Side-chain swaps in a nanobody against an MbtH-like protein

Target, an MbtH-like domain-containing protein: MSDSEDSETIFRVVVNHEEQYSIWPATRDLPLGWRAEGTEGTRAACLQHIEKVWTDMRPLSLRQAMDGQGGQ

Starting nanobody, numbered sequentially along the chain: QVQLQESGGGLVQAGGSLRLSCTTSGLTSSINSVSWFRQAPGEEREFVGAIIVAIGKTDYADSVKGRFTISRDNAKNTFYLQMNSLKTEDTAVYYCAAVDLLSPTREDGYAYWGQGTQVTVSS

Predicted structure:
Amino acid sequence: MSDSEDSETIFRVVVNHEEQYSIWPATRDLPLGWRAEGTEGTRAACLQHIEKVWTDMRPLSLRQAMDGQGGQ
Amino acid sequence: QVQLQESGGGLVQAGGSLRLSCTTSGLTSSINSVSWFRQAPGEEREFVGAIIVAIGKTDYADSVKGRFTISRDNAKNTFYLQMNSLKTEDTAVYYCAAVDLLSPTREDGYAYWGQGTQVTVSS
């Protein structure tokens, strides 16, 4: 749990090149290797969004390698 | 600097249970998720499952779903892989890997990998 002010802090959902998700304070520069996903809100709202959209937790490169087998 | 260390591997008979641990050293409030992988000799590394730290949501490969459970201790520095109803095809080196917001990701998206722990399931 963050400190007592986290319920008022606005976060952005961020995503990396492997489609792994996290949150980041909206007022800070994005961490290296992460891009804004487009969702902003309270910590709870951002985490709820991640729970909804990040259902296959395999990294994207693994998923693509497995899909490359499907052409036969 | 964060380091991951797996432990708890060993020899177990089919049908048995084993609990693996992934201990993080160096406090890592920026660790986003932890995944377990396994690799048998001559095989590609296989995803086993993962946990999103902030939410506690888990995802598992179909081959282990219902038999393996990922959890985290209250101290937040150790992640567990509980393996039940083990089969000989579960024999592999098991690795944990972590996504960290504040460390450069490698090409596979994980900032840190453990060295692995051997699990051998005998019939």

All structures here were computed, and every change in binding reflects a model's assessment of the predicted interface rather than a measurement.

The first mutant combined N32→Y in CDR1 with D59→N in CDR2, and it ranked far lower than the starting sequence. N32 had hydrogen-bonded to the target's S22 and to the backbone of its Y21, while D59 had bonded to the backbone of the target's M57. The model could not place the mutant reliably, so there were no new contacts to read. A tyrosine ring may be too large for the short polar link at 32, but either swap could have been responsible.

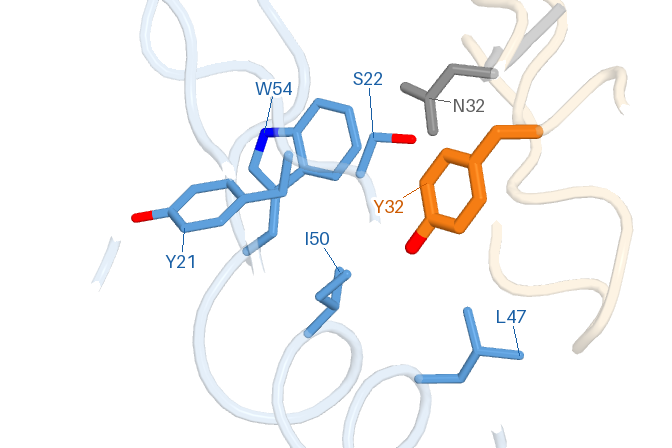
N32→Y beside the target's Y21, S22 and W54, with the old side chain in gray, the new one in orange and target residues in blue. In every panel, a dashed line is a polar contact in that particular model; the text counts only contacts that most of the models share.

V99→Q, in CDR3, came out behind in the prediction. Valine had rested against the target's Q20 and W34, and glutamine kept both contacts while adding a hydrogen bond to Q20. That bond probably did not repay the cost of taking a polar amide out of water and setting it beside a tryptophan.

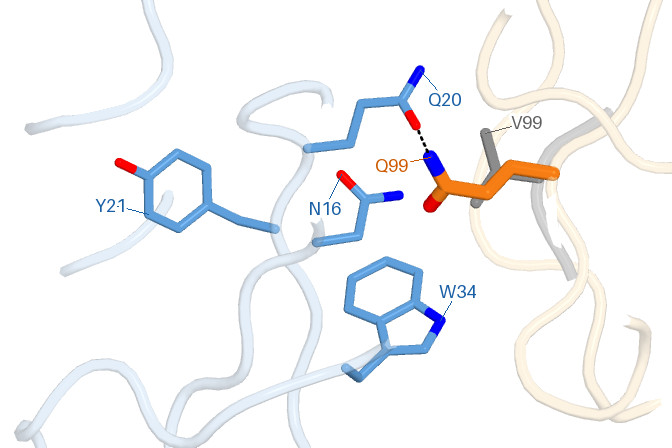
V99→Q with the target's N16, Q20, Y21 and W34.

Pairing A50→F in CDR2 with D108→W in CDR3 made the modelled interaction much weaker. Phenylalanine extended alanine's contact with the target's M57 to W54. Tryptophan, replacing a residue that only grazed the surface, lay against the target's P59 and L62 and made a backbone hydrogen bond to Q20. However, the binder's I52 lost the target's M57, and its I55 lost the target's I50. The added bulk seems to have disturbed the existing CDR2 packing.

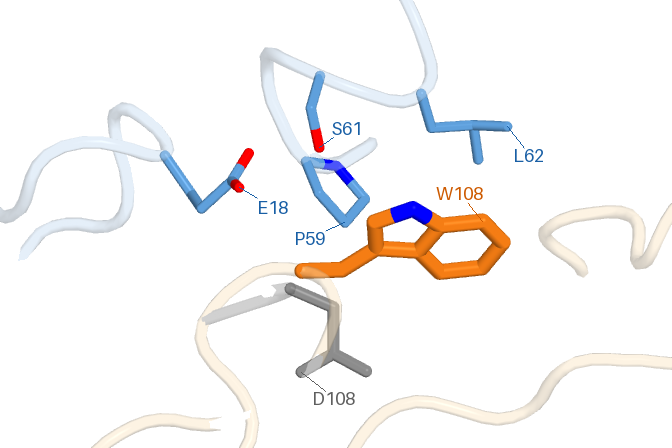
D108→W with the target's E18, P59, S61 and L62.

The CDR3 pair G109→N and Y110→K was strongly disfavored by the calculation. G109 had skimmed the target's N16, H17, E18 and Q20, and Y110 had lain against its P59. No dependable binding mode emerged for the mutant. Aromatic rings pack well on proline, and a flexible, charged lysine was presumably a poor substitute, though the loss of glycine may also have mattered.

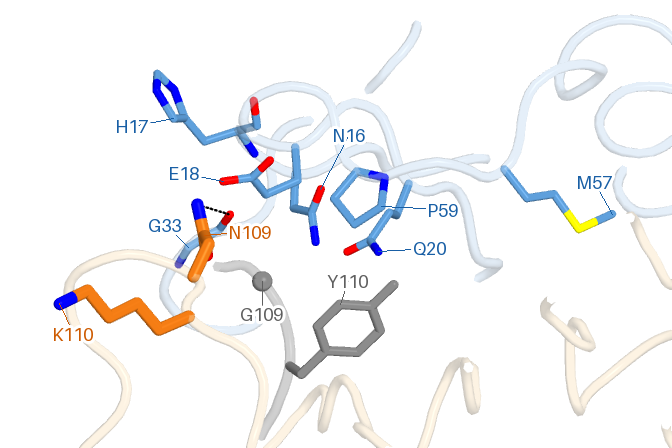
G109→N and Y110→K near the target's N16, H17, E18, Q20 and P59.

With G109→D and Y110→E, the design was expected to be a much weaker binder. Its placement was again uncertain. Acids near the target's E18 might be repelled, but lysine had fared badly too, so the simpler inference was that the loop needed its ring, its glycine or both.

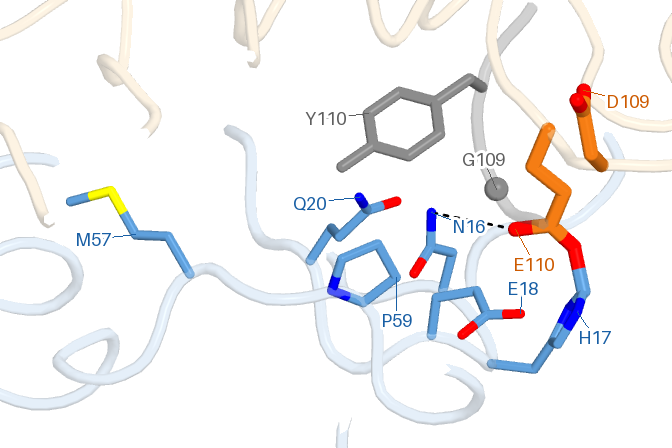
Y110→E and G109→D near the target's N16, E18, Q20 and P59.

R106→K together with G109→L, also in CDR3, fell far behind the parent sequence. R106 had only brushed the target's H17, and the mutant gave no trustworthy complex. Since the ring at 110 was intact and lysine preserved the charge at 106, suspicion fell on the glycine, which allows close approaches and backbone angles that leucine does not.

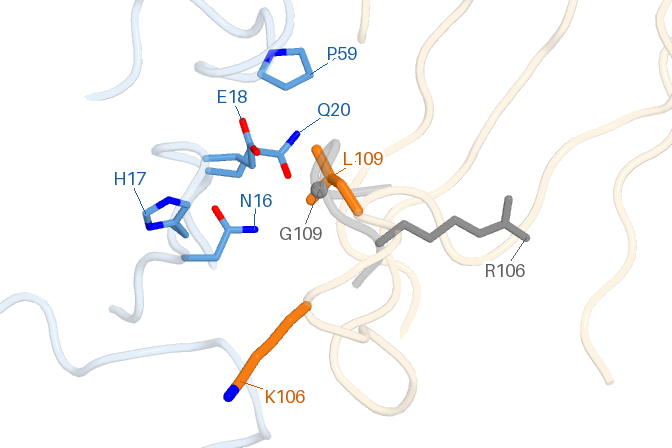
G109→L and R106→K near the target's N16, H17, E18 and Q20.

D59→K on its own ranked far lower. The aspartate had sat close to the target's D56, so reversing its charge might have relieved a repulsion, yet the model no longer settled on an orientation. The aspartate's hydrogen bond to the backbone of the target's M57, and its compact fit against that residue, apparently mattered more than the neighboring charge.

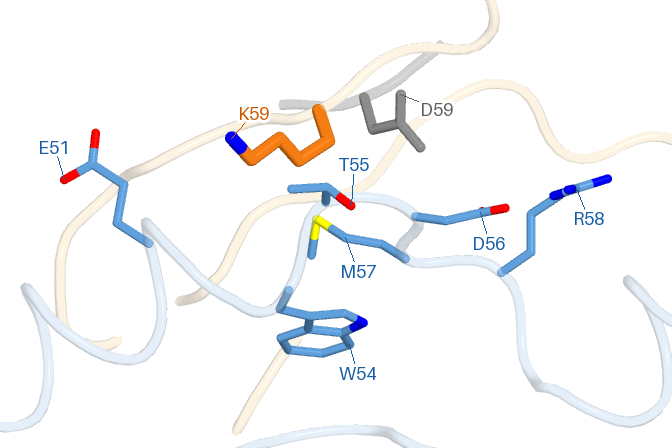
D59→K with the target's T55, D56, M57 and R58.

Y110→W weakened the modelled interaction. Like tyrosine, tryptophan covered the target's P59, and it also reached E18. Elsewhere, the framework residue F37 picked up the target's L62, and the binder's E107 lost a backbone hydrogen bond to the target's H17. The double ring may have been too large here, or poorly matched to a glutamate.

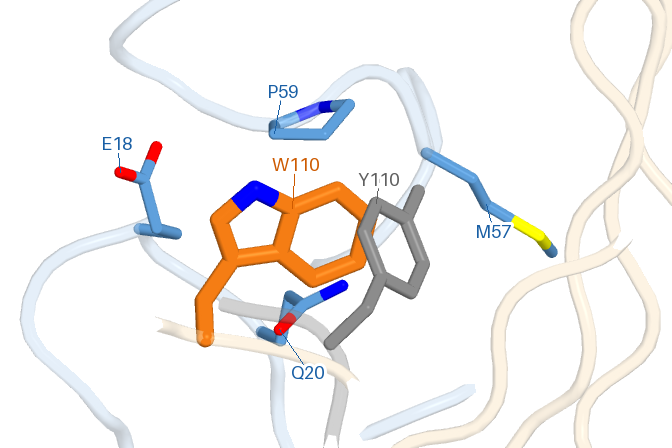
Y110→W with the target's E18, Q20, M57 and P59.

Y110→F was favored by the calculation and became the new parent sequence. The ring stayed on the target's P59 while its surroundings adjusted. The binder's G109 gained a backbone hydrogen bond to the target's Q20, and the bond from E107 to the target's H17 disappeared. The binder's N32 shifted its packing from the target's S22 to W54, and F37 moved from the target's P59 to L62. Tryptophan had also lost the H17 bond and gained the L62 contact, so the Q20 bond was a more telling difference. Removing the hydroxyl perhaps let CDR3 settle more closely.

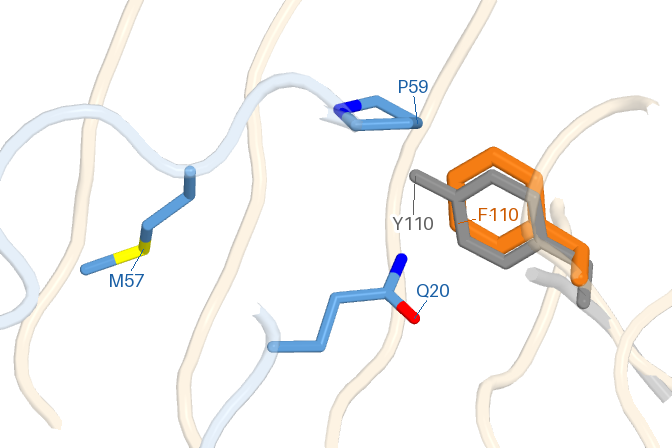
Y110→F with the target's Q20, M57 and P59.

On this new background, N32→I with D59→I came out far behind. I32 touched the target's S22 and W34, and I59 still touched its M57, but the hydrogen bonds at both positions were gone. The binder's K57 also came away from the target's M57, and L101 from the target's S22. Although the like-charge pairing with the target's D56 vanished, nonpolar contact was apparently no replacement for side chains that satisfied the target's backbone.

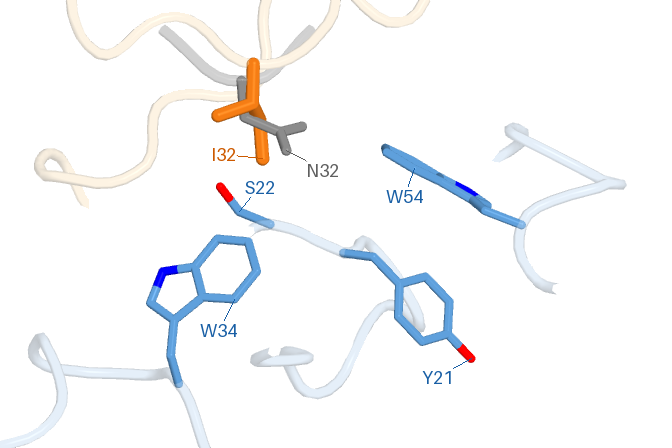
N32→I with the target's Y21, S22, W34 and W54.

The calculation strongly disfavored D100→E combined with E107→V in CDR3. D100 had lightly touched the target's W34, whereas E100 found no lasting partner. V107, replacing a glutamate that only grazed the target, restored the backbone bond to the target's H17. Meanwhile, the binder's G109 lost its bond to the target's Q20, and the packing of N32 on the target's W54 and of F37 on its L62 lapsed. The interface seemed to have slipped back toward its earlier arrangement, though that alone hardly explained so large a drop.

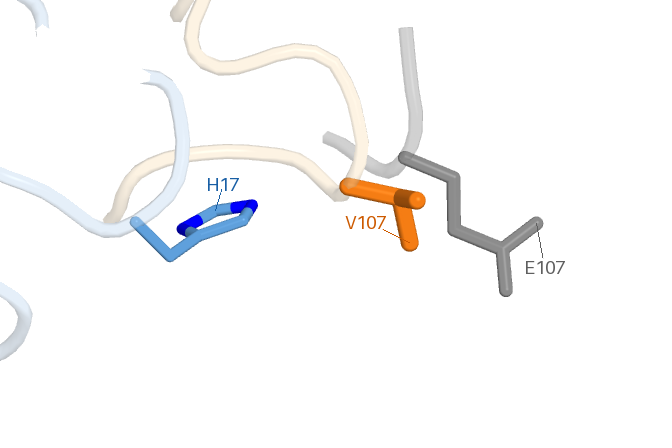
E107→V with the target's H17.

L101→E with G109→S, both in CDR3, was expected to bind much more weakly. L101 had nestled against the target's S22, W24 and W34, and G109 had supplied the backbone bond to its Q20. The mutant's position on the target was unresolved. Burying a carboxylate between tryptophans would be costly, but the glycine had changed as well, so the blame could not be assigned.

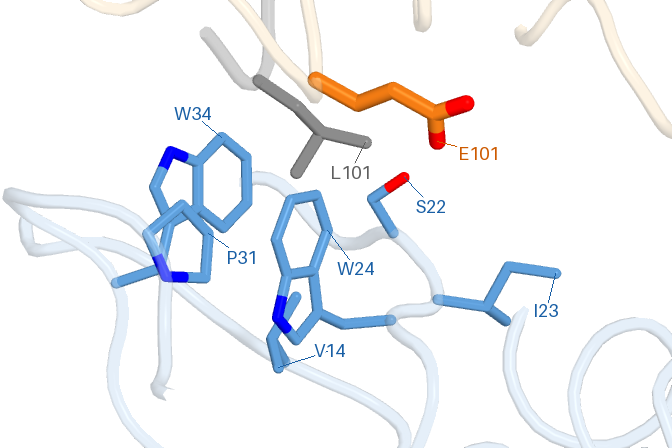
L101→E laid onto the parent sequence's pose, with the target's V14, S22, W24, P31 and W34.

A54→M in CDR2 with G109→R in CDR3 ranked lower than the parent sequence. Methionine kept alanine's contact with the target's L47 and reached on to I23. Arginine made no persistent contact, the backbone bond to the target's Q20 was lost, and the binder's N32 left the target's W54. Any benefit from the methionine may have been masked by the change at 109.

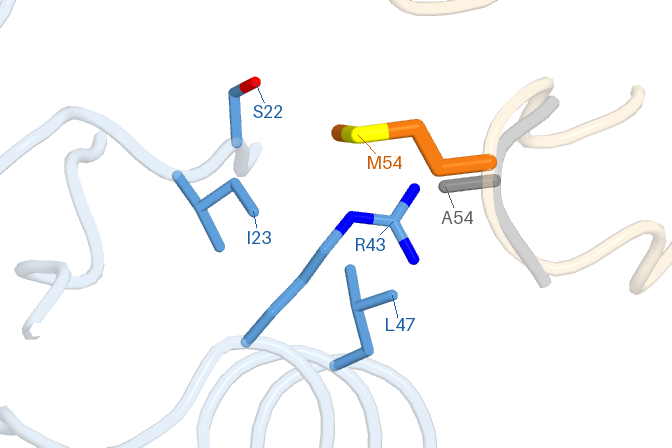
A54→M with the target's S22, I23, R43 and L47.

The modelled interaction got weaker with V99→F. Phenylalanine retained valine's contacts with the target's Q20 and W34 and stretched to W54, which the binder's N32 no longer packed against. The ring may simply have displaced a useful neighbor. Taken with the glutamine result, this suggested that the site suited a side chain that was both small and nonpolar.

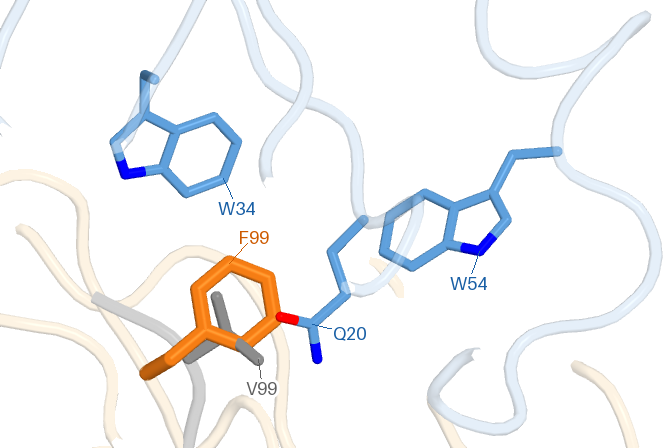
V99→F with the target's Q20, W34 and W54.

P104→E with T105→L, in CDR3, came out ahead in the prediction, and both swaps were carried into the parent sequence. Neither proline nor glutamate at 104 engaged the target consistently. T105 had merely skirted the target's N16, H17 and Q20, whereas the longer leucine packed against N16. That contact was the visible gain, although removing a proline could also have altered the loop.

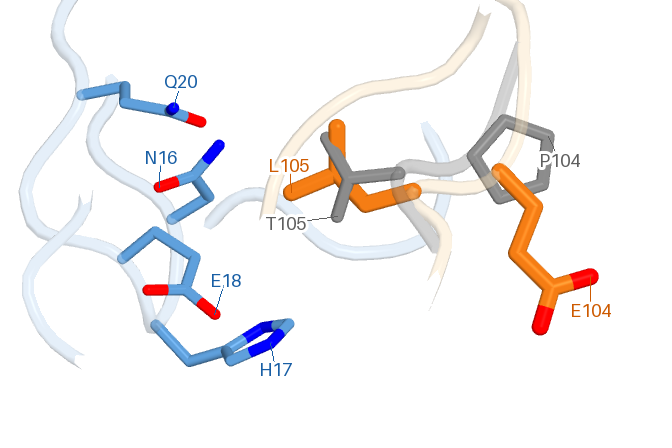
T105→L and P104→E with the target's N16, H17, E18 and Q20.

L105→S, with E104 retained, ranked far lower. Serine gave up the contact with the target's N16 and formed no stable alternative. The binder's G109 also lost its bond to the target's Q20, and N32 its packing on the target's W54. This single swap showed that the leucine mattered in this background, plausibly by bracing CDR3 against the surface. The contribution of E104 remained untested.

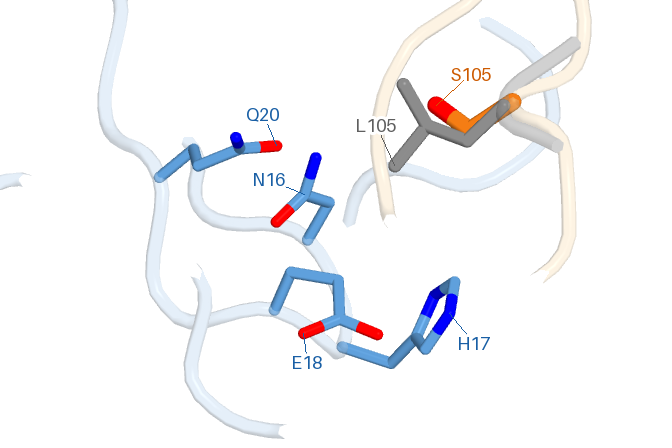
L105→S with the target's N16, H17, E18 and Q20.

The best design carried P104→E, T105→L and Y110→F. It was expected to be a much stronger binder than the starting nanobody, and its interface was predicted with confidence.

Final sequence: QVQLQESGGGLVQAGGSLRLSCTTSGLTSSINSVSWFRQAPGEEREFVGAIIVAIGKTDYADSVKGRFTISRDNAKNTFYLQMNSLKTEDTAVYYCAAVDLLSELREDGFAYWGQGTQVTVSS

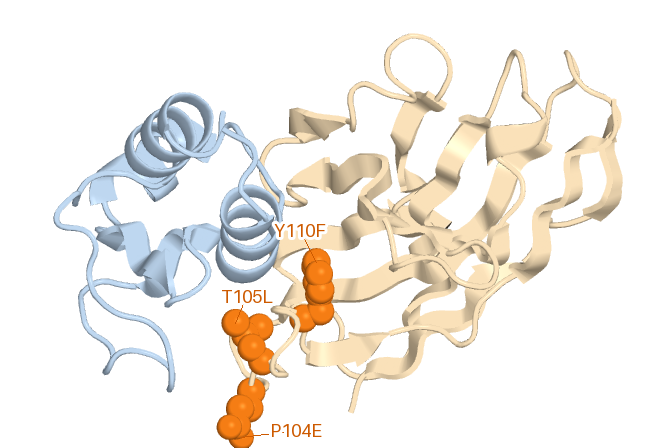
The whole final complex, with the target in pale blue, the binder in pale orange and the side chains changed from the start as orange spheres.

Against this target, the predictions favored modestly sized nonpolar side chains in CDR3: valine at 99 against the target's Q20 and W34, leucine at 105 against its N16, and phenylalanine at 110, in preference to tyrosine or tryptophan, on its P59. The binder's L101 and L102 covered the target's W24. In CDR2, A50, I52, A54 and I55 lined the target's hydrophobic L47, I50, W54 and M57, while K57 bonded to the backbone of the target's E51. The framework's F37 and F47 met the target's L62 and R58, though many of these supporting positions were never varied.

The predictions also favored keeping the short polar N32 and D59, which bonded to the target's backbone at Y21 and M57, and glycine at 109 beside the target's Q20. The evidence at 32 and 109 came only from paired swaps. What they disfavored was extra bulk at 99 or 110, a polar residue at 99, a small polar one at 105, and reversing the charge at 59 to suit the target's D56. Added contacts were a poor guide whenever they came at the expense of existing packing or hydrogen bonds.